User: The target is an XRE family transcriptional regulator from Bacilli: MNEIENITVGAVLKRLRKSLKLSQEELAHRSSLDRTYISMMERNIKQPTITTIFLLSDGLEIKPSEFVQLLENEFKEYNIKRTTV

The starting antibody Fv, numbered sequentially along each chain, is: VH: QVQLVQSGAEVKKPGASVKVSCKASGYDFTYSFIHWVRQAPGQGLEWMGYISVRRNTTSYHQNFKDRVTMTRDTSISTAYMELSRLRSDDTAVYYCARISEVLQDSEDGNIWGQGTTVTVSS VL: DIVMSQSPSSLSASVGDRVTITCKSSQSVSYDDNEFDFLAWYQQKPGKSPKLLIYWASNRVSGVPDRFSGSGSGTDFTLTISSLQPEDFATYYCQQSYDGYTFGQGTKLEIK

Here is the predicted structure of the unmutated complex.
């Protein structure tokens, strides 16, 4: 079982957006978010809040629970573990 | 359980219209893209278009855009396809399908109706 | 329209055979430099609705036997059945969803 410090949304978010053939601008418009914020999330620079997950899910036309399930599946091979510094 | 149930067979004359219904159950219809695909006897599958239920927006194949109208009624979880100015070569089985490009492996990600036979004859 | 060409149009094979069906698109169905292939494979038995087998070129739907596999990218795609079973008698379609939705003409698989 692999270990990871942080769940990231970038791969799943980008995959979902591309599977609907949406630009970052189009998704931003649908989600009432800034394009730059979507770009940062896709590059794993920003973590979305729970509210942001709901806004993204609305723009992607899926349920928030389905978004989170896709994240769970993406990281199924990992255990989340933080290291003490 | 997740299913799409279509209206029954239709026999029409050339020049008429047909409206096929597609009733969804077992999943949240409002988060659906409903596609319409037809198959003439002995022929392959031909995509006609889709409707995004949530946005009430449509995308039609060029061959049908001037004759097809796709609609939905969320209060009864039903999608409709209406094809006008029918010709004999519109004789086919018409399928509705829930196809989620992003959730295709889910229980409701790719579900097809049983098909509706439309026969156009003089 | 993106045209999808399947080969062969029909074939006969025996139970236990390895079967390969190819599908070529008239233009790339890959998004973002081959990171995402919008290609699916469907099985249709006589009198029945189509059934999705493979999505995004190589992802097998849960419940589909592992003898079915998809491969390829860009314009060239392959469906392989590694050990043919009697229930695999059907017509197989590839389908692109990159720009609109178009199906290949089908490949009719008959069991000897």

Model: All structures and effects on binding here come from computed models of the complex, not from measurements.

User: What does light V61A do in the first trial?

Model: Light V61, in CDR-L2, has no stable contact with the target. The mutation comes out level with its parent, the starting design. Alanine makes no lasting contact either, and valine stays.

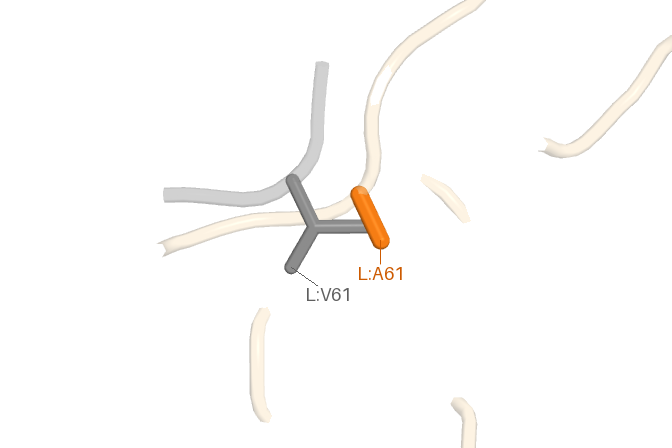
Light V61A is shown with the old side chain gray and the new orange; target residues, blue in close-ups, are too distant to appear. These views use one predicted model apiece and draw its polar contacts as dashes; only those that persist from model to model count as bonds in the text.

User: And heavy N110Q?

Model: This CDR-H3 asparagine has no regular target partner. The prediction is essentially unchanged, and so is the parent. Glutamine also stays off the target, though some contacts appear elsewhere.

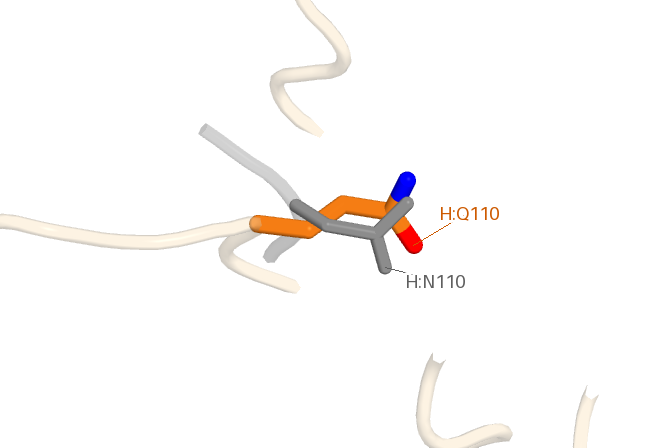
Heavy N110Q has no target residue near enough to draw.

User: What about heavy Y31N?

Model: Heavy Y31, in CDR-H1, lies against target E61, I62 and K63. Asparagine comes out behind in the prediction and is dropped. The variant cannot be placed reliably, which suggests that a small amide cannot replace the ring's broad packing surface.

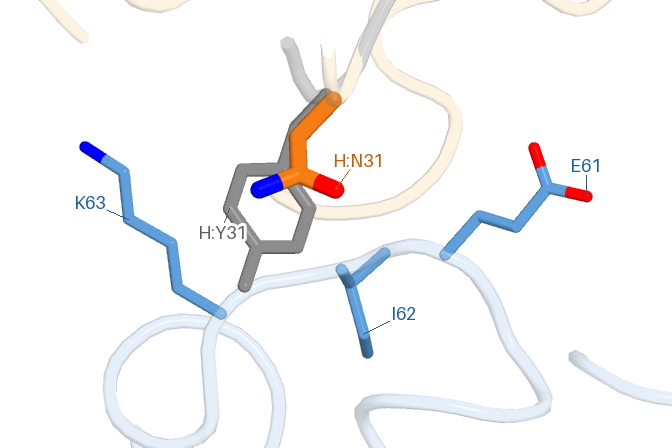
Heavy Y31N appears beside target E61, I62 and K63.

User: How does light Y31F fare?

Model: This CDR-L1 tyrosine rests on target K18. The variant ties with the parent and is not kept. Phenylalanine touches target K18 and K21, so the hydroxyl seems dispensable.

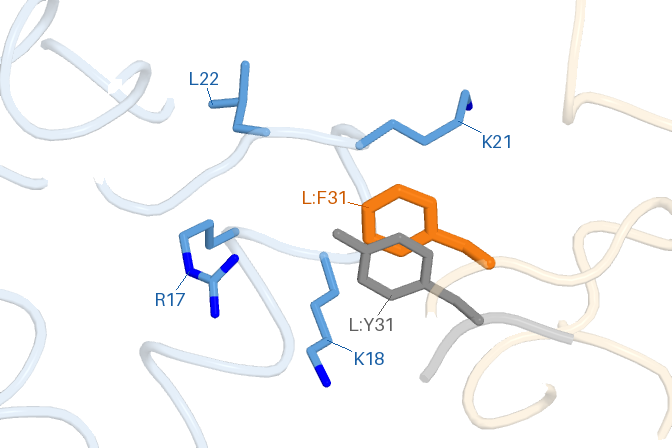
Light Y31F is shown with target R17, K18, K21 and L22.

User: And its neighbor, light D32N?

Model: Light D32 makes no consistent target contact. The prediction hardly moves, and aspartate stays. Asparagine only grazes target K18, probably too lightly to matter.

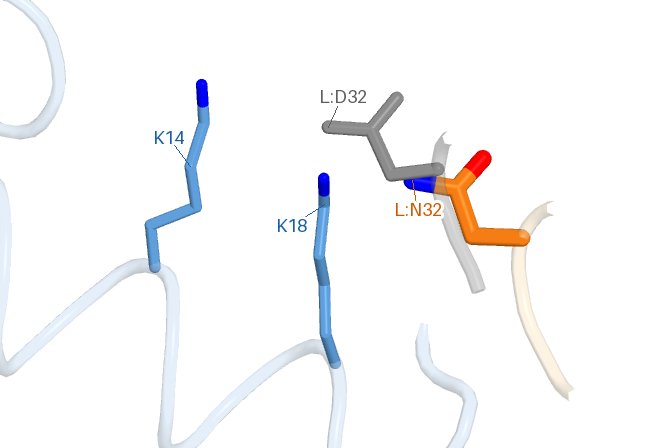
Light D32N is drawn with target K14 and K18.

User: What happens with light S97Y?

Model: Light S97, in CDR-L3, makes a backbone hydrogen bond to target K21. Tyrosine comes out about even and is not adopted. The bond persists, plausibly because it does not depend on the side chain.

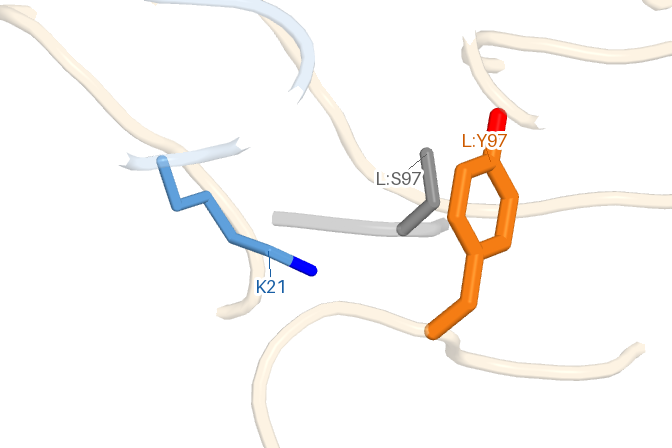
Light S97Y appears beside target K21.

User: What if heavy Y31K, R55T and V102I are combined with light D32W?

Model: Heavy Y31 covers target E61, I62 and K63. Heavy R55, in CDR-H2, forms a salt bridge with target E61 while lying against the like-charged R30. Heavy V102, in CDR-H3, touches target L16, S19 and L20, and light D32 has no stable partner.

The combination falls far behind in the prediction and is discarded. No reliable pose emerges. Losing the ring and the salt bridge may contribute, but no single mutation can be blamed.

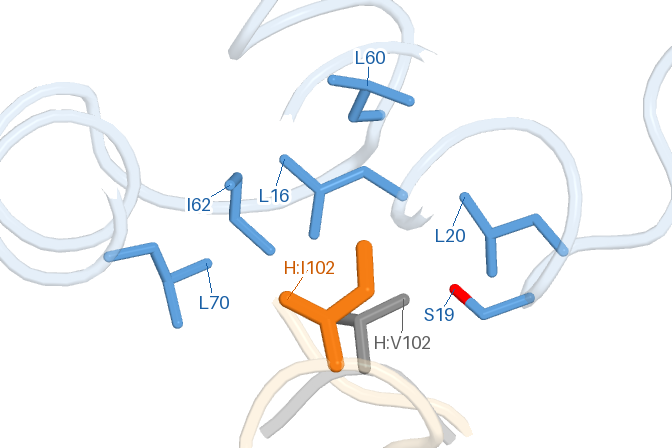
Heavy V102I, with the variant overlaid on the parent's pose, is shown among target L16, S19, L20, L60, I62 and L70.

User: What about heavy V102Q alone?

Model: Valine offers only a nonpolar surface to target L16, S19 and L20. Glutamine comes out ahead in the prediction, making this the new parent. It packs against target L16 and I62 and hydrogen-bonds to the backbone of L60 and E61. Its longer side chain apparently crosses the hydrophobic patch to reach polar groups that valine cannot satisfy.

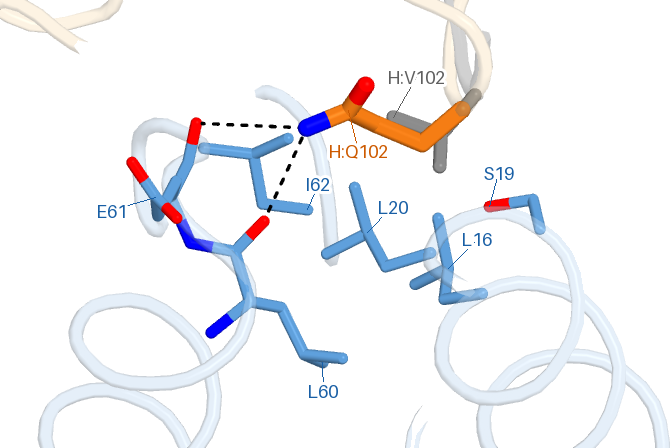
Heavy V102Q is shown among target L16, S19, L20, L60, E61 and I62.

User: How does light Y31D do on that parent?

Model: The tyrosine now leans on target K18 and K21. The prediction puts aspartate behind, so the parent stands. Light D31 forms a salt bridge with target R17, and the antibody sits differently. The new charge pair may not make up for the lost ring packing.

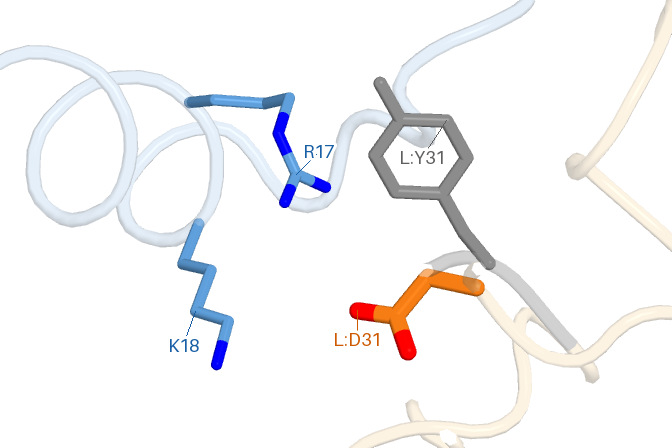
Light Y31D, with the parent overlaid on the new pose, appears beside target R17 and K18.

User: And heavy N56D?

Model: Heavy N56, in CDR-H2, has no persistent target contact. The result is a tie, and asparagine stays. The added charge finds no partner on the target.

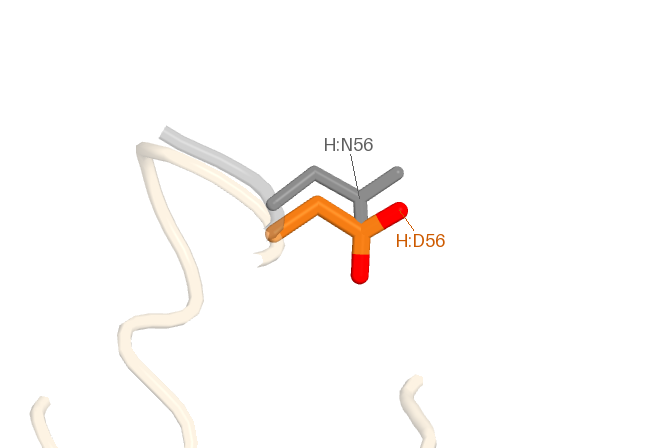
Heavy N56D is shown with no target residue in drawing range.

User: What does light V61A do in the current parent?

Model: Light V61 still does not engage the target. Again the mutation comes out level and is left out, with alanine making no stable contact.

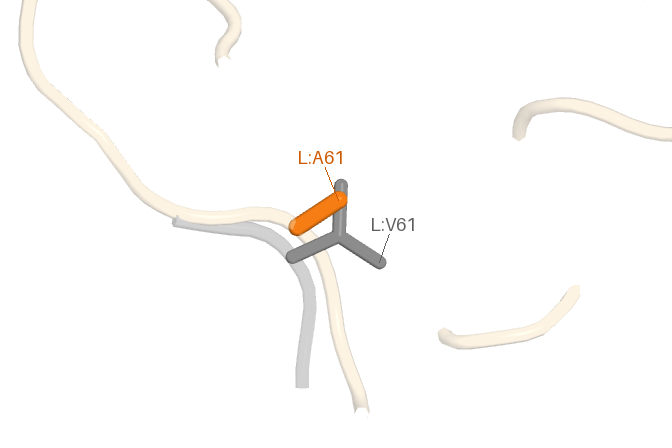
Light V61A has no target residue close enough to show.

User: What about heavy Q102Y?

Model: The glutamine touches target L16 and I62 and bonds to the backbone of L60 and E61. Tyrosine lands far behind in the prediction and is rejected. There is no dependable pose to inspect, but a bulky, rigid ring probably cannot reproduce the amide's fit.

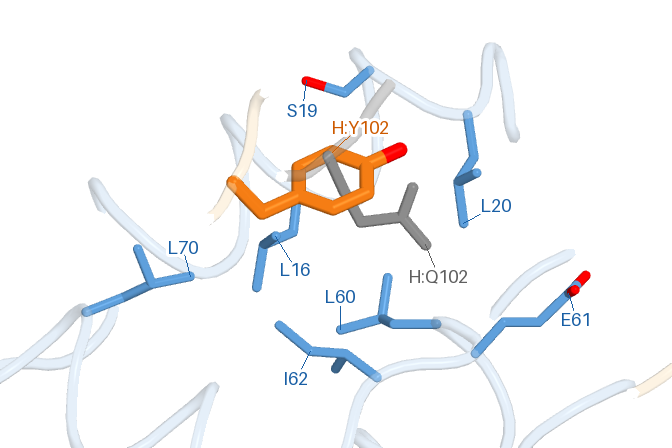
Heavy Q102Y is drawn among target L16, S19, L20, L60, E61, I62 and L70.

User: And heavy Q104P?

Model: Heavy Q104, in CDR-H3, makes no sustained contact with the target. Proline comes out ahead in the prediction and joins heavy Q102 in the parent. It has no stable partner either, so contacts do not explain the gain. It might stiffen the loop in a useful shape.

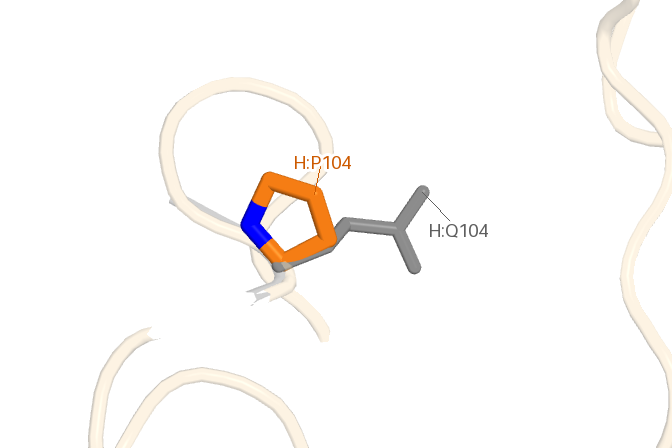
Heavy Q104P appears with no target residue near enough to draw.

User: What does heavy Q102P do?

Model: In this parent, glutamine rests on target L20 and I62 and still bonds to the backbone of L60 and E61. The prediction places proline far behind, so glutamine stays. The packing survives, but the hydrogen bonds vanish. Their loss likely matters, and proline may also distort the loop here.

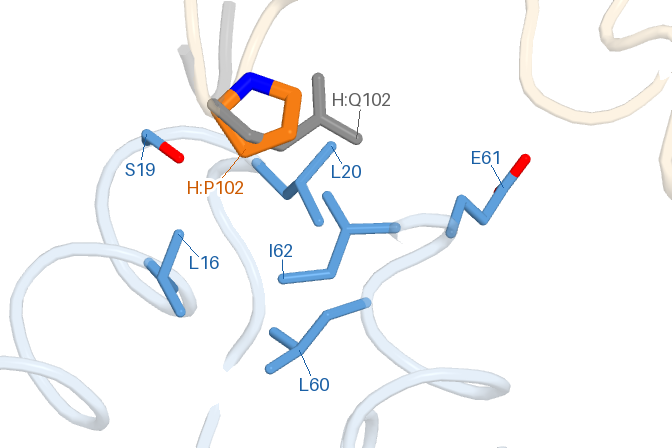
Heavy Q102P is shown with target L16, S19, L20, L60, E61 and I62.

User: How about light Y31D, N34R, E35D and G100P together?

Model: Light Y31 lies against target K18 and K21. Light N34 and E35 in CDR-L1, and G100 in CDR-L3, have no stable target contacts in this parent. The set comes out ahead in the prediction and is carried forward whole.

Light D31 and D35 both form salt bridges with target K18, light P100 just brushes target K21, and light R34 has no steady partner. Gathering carboxylates around the lysine plausibly helps, but no mutation can be credited separately. Light Y31D alone falls behind on an earlier parent, so its effect may depend on its surroundings.

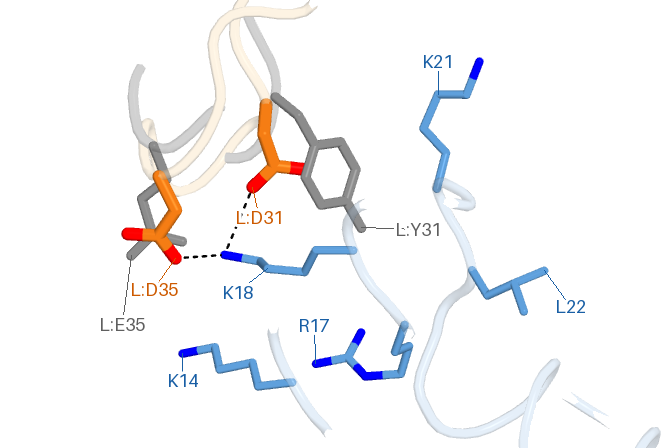
Light Y31D and E35D are drawn with target K14, R17, K18, K21 and L22.

User: And heavy S52Y?

Model: Heavy S52, in CDR-H2, hydrogen-bonds to target E61. Tyrosine comes out behind in the prediction and is not kept. It retains that bond and adds packing against target E61, which also gains a salt bridge from heavy R54. However, heavy F33 loses contact with target L20 and E61, suggesting that the larger side chain crowds out a useful neighbor.

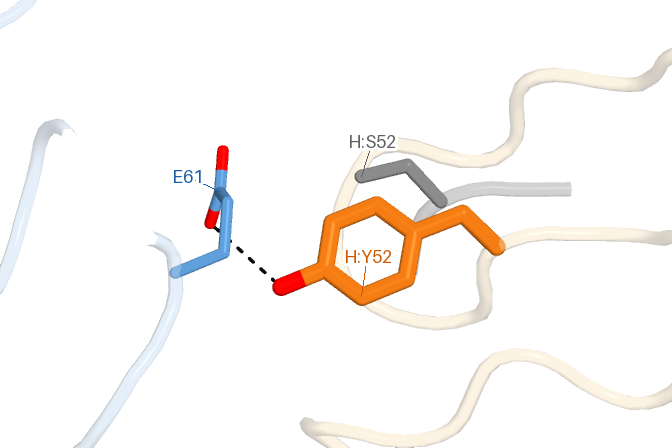
Heavy S52Y appears beside target E61.

User: Which design is best overall?

Model: The one with heavy V102Q and Q104P plus light Y31D, N34R, E35D and G100P. It comes out far ahead of the start, with a confidently predicted interface: VH: QVQLVQSGAEVKKPGASVKVSCKASGYDFTYSFIHWVRQAPGQGLEWMGYISVRRNTTSYHQNFKDRVTMTRDTSISTAYMELSRLRSDDTAVYYCARISEQLPDSEDGNIWGQGTTVTVSS VL: DIVMSQSPSSLSASVGDRVTITCKSSQSVSDDDRDFDFLAWYQQKPGKSPKLLIYWASNRVSGVPDRFSGSGSGTDFTLTISSLQPEDFATYYCQQSYDPYTFGQGTKLEIK

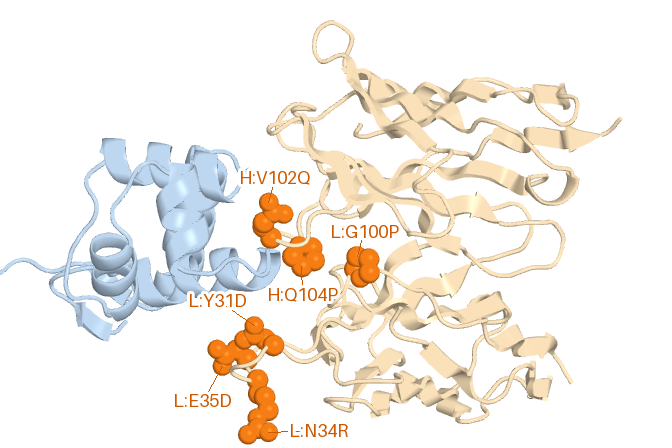
The final complex shows the target in pale blue and the binder in pale orange, with changed side chains as orange spheres.

User: What does this target want from a binder?

Model: The predictions favor glutamine at heavy 102, packing against target L20 and I62 while bonding to the backbone of L60 and E61. Around target E61, they favor tyrosine at heavy 31 and a small hydrogen-bonding residue at heavy 52. Proline is favored at heavy 104, without direct contact. On the light chain, they favor aspartates at 31, 33 and 35 around target K18, at least alongside light R34 and P100.

The modelled interface also uses nonpolar packing from heavy F33 and L103 and light F36 and F38, and a salt bridge from heavy R54 to target D58, though no trial varies these.

The predictions argue against tyrosine or proline at heavy 102, asparagine at heavy 31, tyrosine at heavy 52, and introducing aspartate at light 31 on its own.